# Side-chain substitutions in a nanobody against an ImmA/IrrE family metallo-endopeptidase

The starting design is a 125-residue nanobody modelled against a mostly helical surface of an ImmA/IrrE family metallo-endopeptidase from Eubacteriales.

Target sequence: MNSDVTIIQSRFHYTEKAYVPNTSNIVVIIDELIKLMEPYFHKQAPTFRLINDIRFEHPETASTYDKIHICCMDTSWSQIAYQFSHEFCHLLIGNPVPQKMRWFEESICELSSLFFMEQLAIVWAKSGILGHPEYAGSFISYCDNRMNSVSNLQNLLDVSDPSSNIWVHAVSECYDRNFNLQIAKLLLPIFRKYPALWETVPLLSRLPEDERSLTRYLSYWSILSGESFRQPFVELAETLHCSI

Starting nanobody: QVQLVESGGGSVQAGGSLRLSCAASGYTFGTKYVGWFRQAPGKEREGVAALFKSIDKIYYADSVKGRFTVSLDNAKNTVYLQMNSLKPEDTALYYCAALKNDGGGGGDPDELYYWGQGTQVTVSA

A model of the two together, with the target as the first chain:
């Protein structure tokens, strides 16, 4: 019966398209994630629209970089955080990533969900947000369940070989969520060790359009990021079986 | 079926120590989240310490950091809270909570955790 519920915040305009009882809880979680994520990226997103509708097939960041869709029930705080962290990462990148690296962008955004839900759990445990400090455990368990839902990649990762079936698949099927999550799992230890890497993520949109290999893309990303990031990029590249 | 039972509370002078225990029946610690919480009269429940087993991290509220320590004894299926250098403001009902096996997906927060009944800690000046 009722039309949309709209909540105006300084950072985003929230719209609930399919009525849910406790929309204010969603806004609190989103506010905490914005405060948490932007300092890592060294970037403040422009004001955006956030639309939640449980009938959406999947979450999405609009190609205009001014709107995010999520599809969550108001009681599913972990799902809200997971979906928003992924989509907000796209928004913080803020420009199209080269076609051959869109799978990598999706993998980094999946990693964003894993990494920032860990950080959110820490904040939540200390502060008792929404009166439920214990919910911190649910954020971690949600991520564990997601990571356990896919197999670990084998020690031989052919995504570094531009003639491999894996590379060809990655380039042509950039929305393979299982593959993207497998890559995210591989990269999570690197970003835990070097969290400053998050500030280099928006530079993915400045990579050349048509490089021949992942190794070349990672080399460019390292150069764009600057010499102080050389060691983190060497380790990141080695994890992906690339030598830069 | 699942019960968490806290023990080890009591009265102590400021500067003293207590060790709280949370013993479980029908539930096995060591694979998921467990936390220690407290509630003083007239105040909201607050988190004291959290054990995130899957990421091998323990987190403490700023007010207790350096004074309280969480540990797990798998053989006794018991989680402990060692409380040192106690202050009058630590006076509260202390209880533990553990995440249900299916609690990581969402739902009403009151339905995701098992809770103990609590043990009273009183710290006199």

Numbering is sequential along each chain and follows no antibody scheme. In CDR2, F52, I55 and Y59 cover a nonpolar target patch that includes I122 and I140. CDR3 gathers P109, L112 and Y113 around target Y135, while Y33 of CDR1 and framework residues F37, R45 and W115 meet target E134.

All structures and effects on binding are computed, not measured. Each step modifies the reference, the best design so far, which is initially the starting nanobody.

## Step 1: Y33N and G103H

When Y33N and G103H enter the reference, predicted binding declines sharply. Y33 lies against target E134 and G137, and the G103 backbone hydrogen-bonds to target S138. The variant cannot be placed reliably; losing the ring or crowding the loop could be responsible.

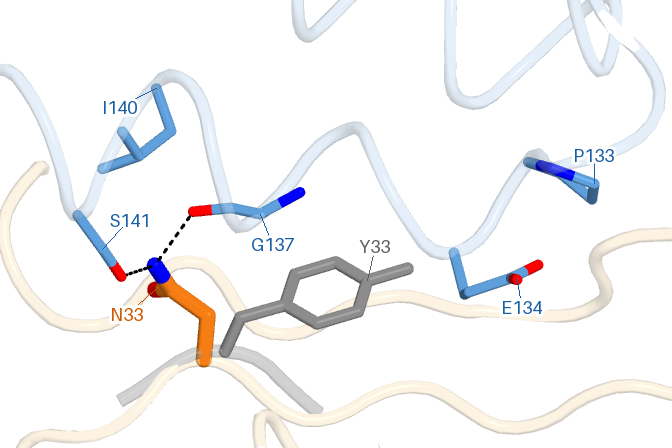
Y33N beside target E134 and G137, with the old side chain gray, the new one orange and target residues blue. These views use one predicted model apiece and draw its polar contacts as dashes; some don't hold up in repeat predictions, and the text doesn't count them.

## Step 2: Y59Q and Y113R

Under Y59Q and Y113R, the interface is expected to become much weaker. Y59 rests on target I122, while Y113 contacts target E134, Y135 and S138. No dependable binding geometry emerges, perhaps because flexible polar side chains substitute poorly for these rings.

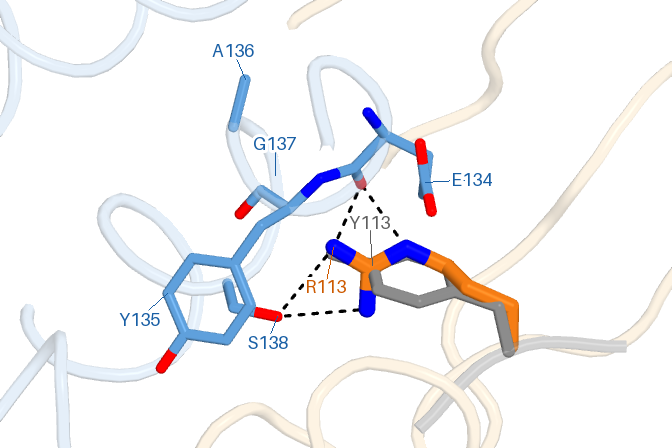
Y113R near target E134, Y135 and S138.

## Step 3: K32Y, L99P and D108N

Once K32Y, L99P and D108N are introduced, the nanobody becomes a weaker binder in the prediction. All three original residues only graze the target. P99 now sits against target G137, Y32 brushes target D144, and N108 has no stable partner. New hydrogen bonds reach target Y135, but Y33 loses target E134 and I55 loses target I140, which may outweigh the gains.

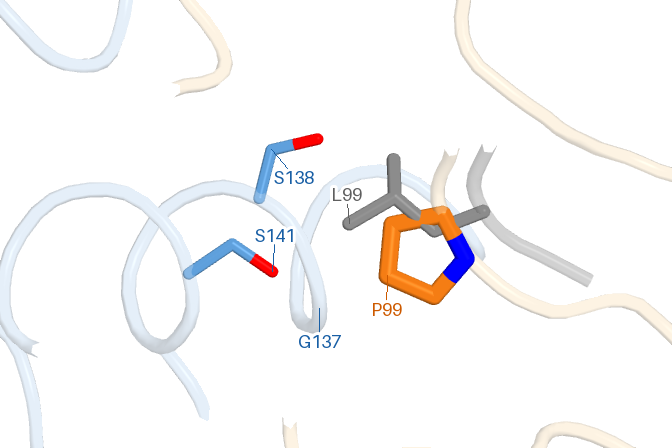
L99P beside target G137, S138 and S141.

## Step 4: G105Y and P109Y

In this model, G105Y and P109Y appear to leave the nanobody far worse at binding. G105 skims target Y142, and P109 nestles among target W77, H132 and Y135. The variant's position is uncertain, but bulky rings may disturb a loop shaped by glycine and proline.

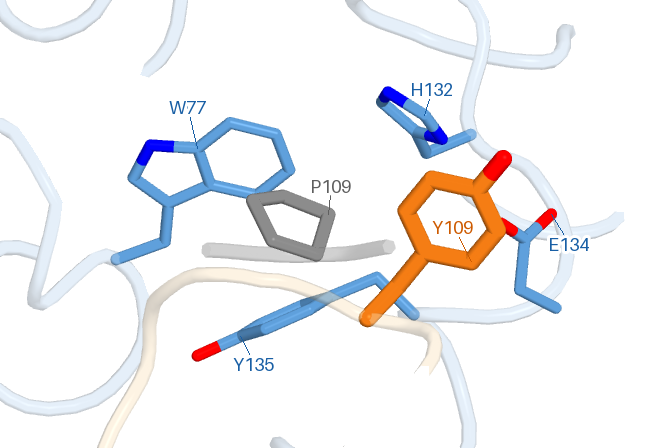
P109Y among target W77, H132 and Y135.

## Step 5: Y59W and Y113F

When Y59W and Y113F are introduced, predicted binding improves, and the variant becomes the reference. The larger W59 meets target A125 and K126, while binder K57 takes over the contact with target I122. F113 gives up the tyrosine's hydrogen bonds but stays against target E134 and Y135. The ring thus seems more important than the hydroxyl, although neither substitution can be credited alone.

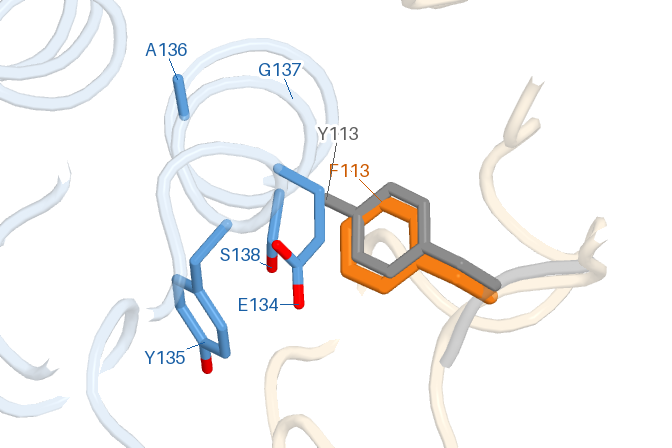
Y113F beside target E134, Y135 and S138.

## Step 6: N101G and G106L

Under N101G and G106L, the modelled interface becomes much weaker. Position 101 has no lasting target contact before or after, and L106, like the glycine, makes only glancing contact, now with target S76 and Q79. Binder G107 and D108 lose contacts while others form, so the contacts do not clearly explain so large a decline.

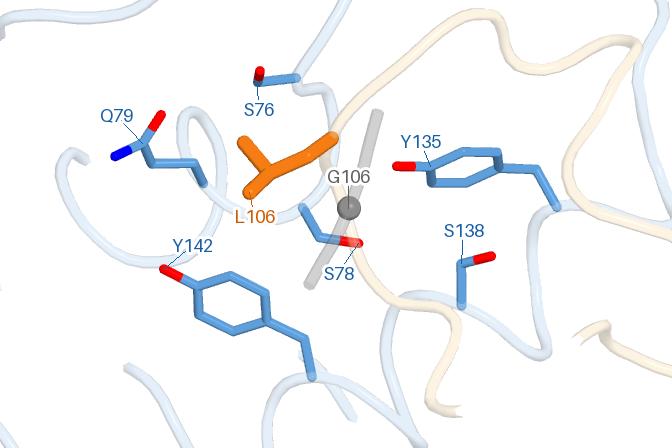
G106L near target S76, Q79 and Y142.

## Step 7: K53W, S54L and G106L

With K53W, S54L and G106L in place, the nanobody is predicted to bind far more tightly, and all three are carried into the reference. L54 trades a hydrogen bond to target D144 for packing along I140, S141 and D144. L106 settles against target Q79 and Y142, whereas position 53 remains without a steady partner. Binder K32 gains a hydrogen bond to target S141, and binder D62 a salt bridge to target K126, although some CDR3 contacts lapse.

Added nonpolar contact plausibly helps. Since G106L also occurs in step 6, however, its fit seems to depend on the accompanying substitutions.

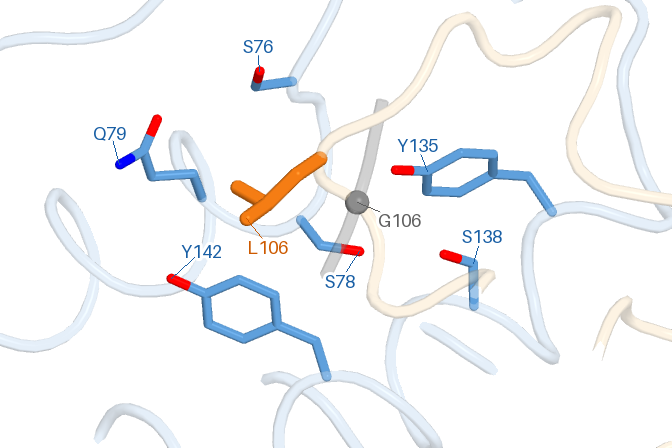
G106L with target Q79, Y135 and Y142.

## Step 8: F52L and P109V

F52L and P109V appear to leave the modelled nanobody much worse at binding. F52 spans target I122, A136, G137 and I140, and P109 meets target T75, W77 and Y135. Both replacements are nonpolar, yet no convincing complex results, suggesting that shape matters at one or both sites.

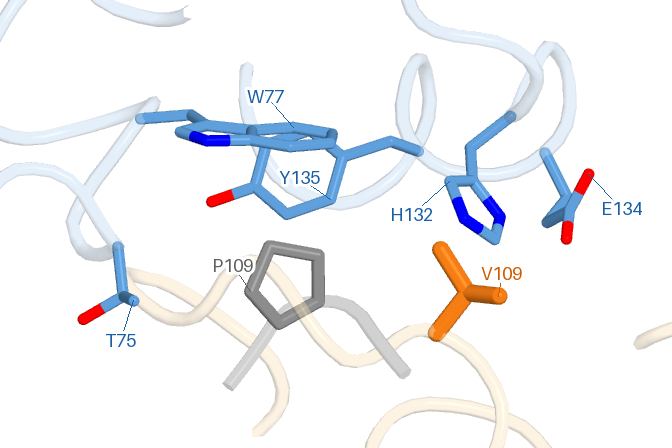
P109V beside target T75, W77 and Y135.

## Step 9: K57V, G104M and G105Y

When K57V, G104M and G105Y enter the reference, computed binding falls steeply. K57 leans on target I122, G104 skirts the target helix around S141, and the G105 backbone hydrogen-bonds to target S138. The variant has no reliable placement, possibly because this stretch of loop lacks room for large side chains.

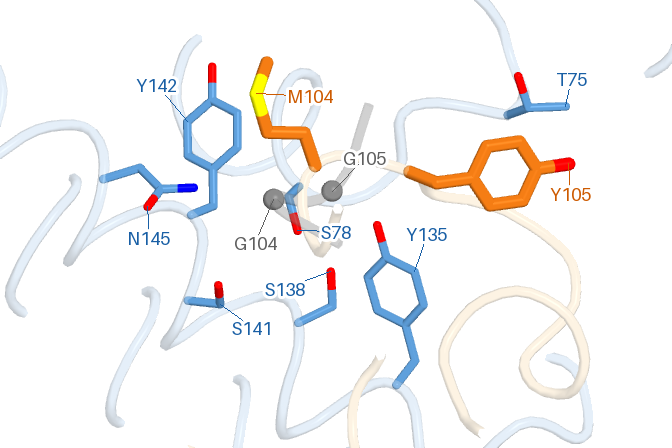
G105Y and G104M laid onto the reference pose, near target S138, Y142 and N145.

## Step 10: G105D, L106I and G107P

Under G105D, L106I and G107P, the interface is predicted to weaken greatly. In the reference, this segment bonds to target S138, covers Q79 and Y142, and brushes T75. Its new contacts cannot be assigned with confidence. Replacing glycines and adding a β-branched residue may restrict the backbone too much.

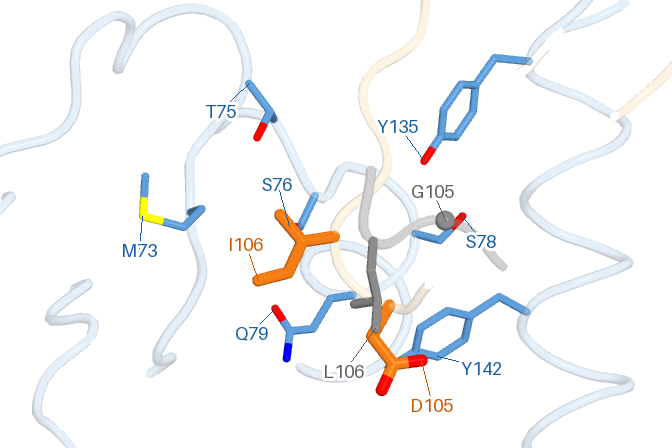
G105D and L106I superimposed on the reference pose, near target Q79, Y135 and Y142.

## Step 11: Y33N and G105T

Once Y33N and G105T are introduced, the nanobody is expected to be a far weaker binder. The substitutions remove the ring against target E134 and G137 and alter the glycine bonded to target S138. As in step 1, the binding geometry is unresolved, which casts suspicion on Y33N without isolating it.

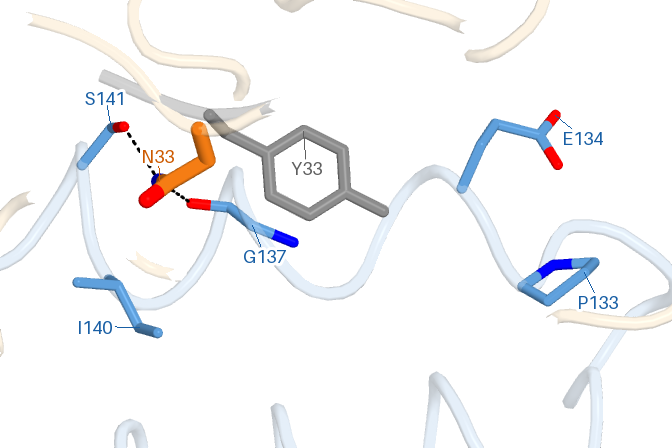
Y33N near target P133, E134 and G137.

## Step 12: I55L and G103S

In this model, I55L and G103S appear to make binding worse. L55 keeps the isoleucine's contacts with target E118 and I140, while S103 loses the glycine's faint contact with target S141. Binder F52 also parts from target G137, so a subtle shift in seating may be the cause.

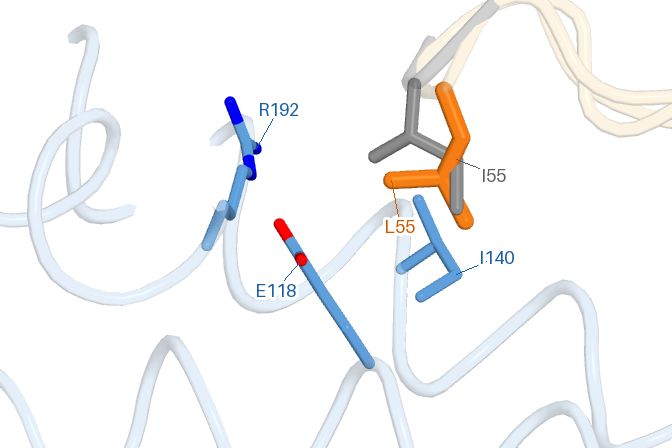
I55L beside target E118, I140 and R192.

## Step 13: W59Y and L106Y

When W59Y and L106Y are introduced, predicted binding declines. Y59 still reaches target A125 and K126, but Y106 fails to hold the leucine's place against target Q79 and Y142. Binder F52 and K57 both lose target I122. Reduced packing in either region could account for the result.

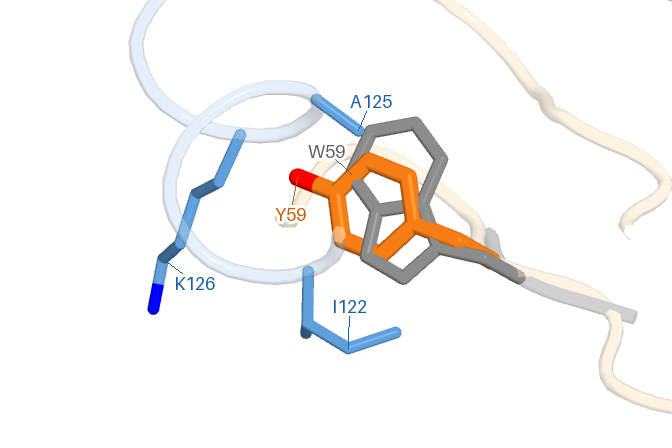
W59Y with target I122, A125 and K126.

## Step 14: D108V and P109N

Under D108V and P109N, the computed interface becomes far weaker. Position 108 still only grazes target T75, but N109 loses the proline's contacts with target T75, W77 and Y135. Binder L106 leaves target Y142, and binder D110 loses its hydrogen bond to target H132 and approaches the like-charged E134. Although binder G107 gains a backbone hydrogen bond, the losses suggest that proline organizes the loop.

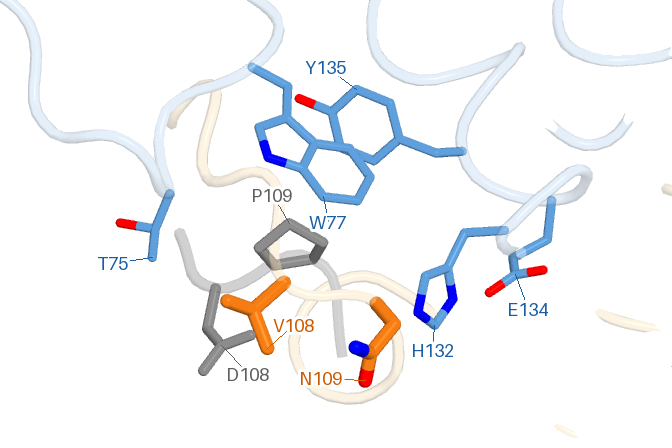
P109N and D108V near target T75, W77 and Y135.

## Step 15: G104P and F113E

G104P and F113E appear, in the model, to leave the nanobody far worse at binding. G104 runs lightly along the target helix around S141, and F113 lies against target E134 and Y135. No trustworthy arrangement is found. Glutamate may be repelled by target E134, and proline may distort the loop.

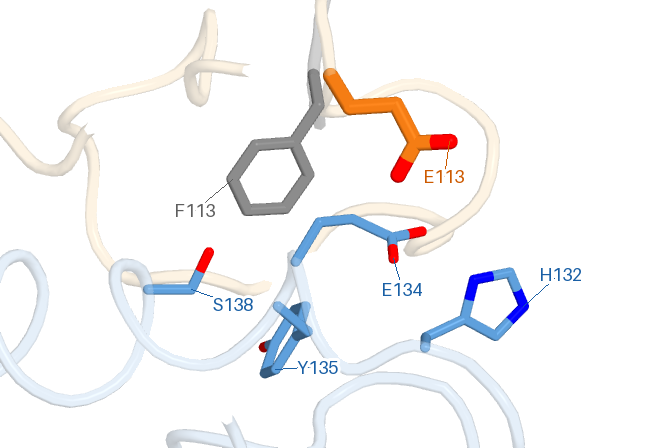
F113E beside target H132, E134 and Y135.

## The resulting design and the target's preferences

The best design is that of step 7. It carries K53W, S54L, Y59W, G106L and Y113F, and is predicted to bind far better than the start, with a confidently modelled interface.

Final nanobody: QVQLVESGGGSVQAGGSLRLSCAASGYTFGTKYVGWFRQAPGKEREGVAALFWLIDKIWYADSVKGRFTVSLDNAKNTVYLQMNSLKPEDTALYYCAALKNDGGGLGDPDELFYWGQGTQVTVSA

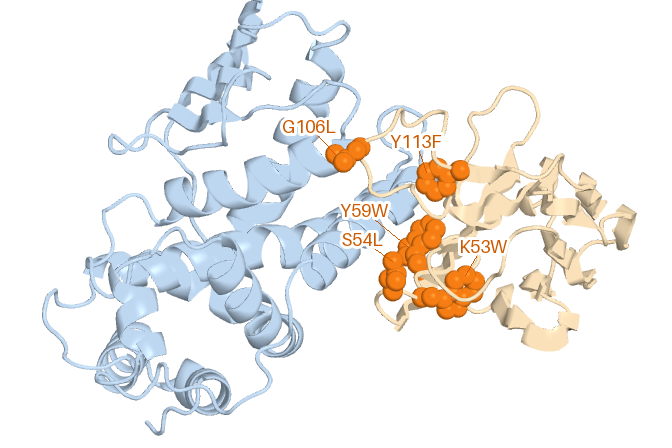
The final complex, with the target pale blue, the binder pale orange and side chains that differ from the start as orange spheres.

Because substitutions always occur in groups, preferences at single positions are inferences. Around target E134 and Y135, the predictions favor aromatic rings at binder positions 33 and 113, the latter needing no hydroxyl, and proline at 109, supported by F37, L112 and W115. Across target I122, A125 and I140, they favor a nonpolar CDR2 face of F52, L54, I55 and W59, flanked by polar contacts from binder K32 and D62. Leucine at binder position 106 suits target Q79 and Y142 when the loop seats it there.

The predictions disfavor designs that exchange the contacting rings for non-aromatic polar or charged residues, bring acidic groups near target E134, or replace binder P109 or the glycines at 103 to 105.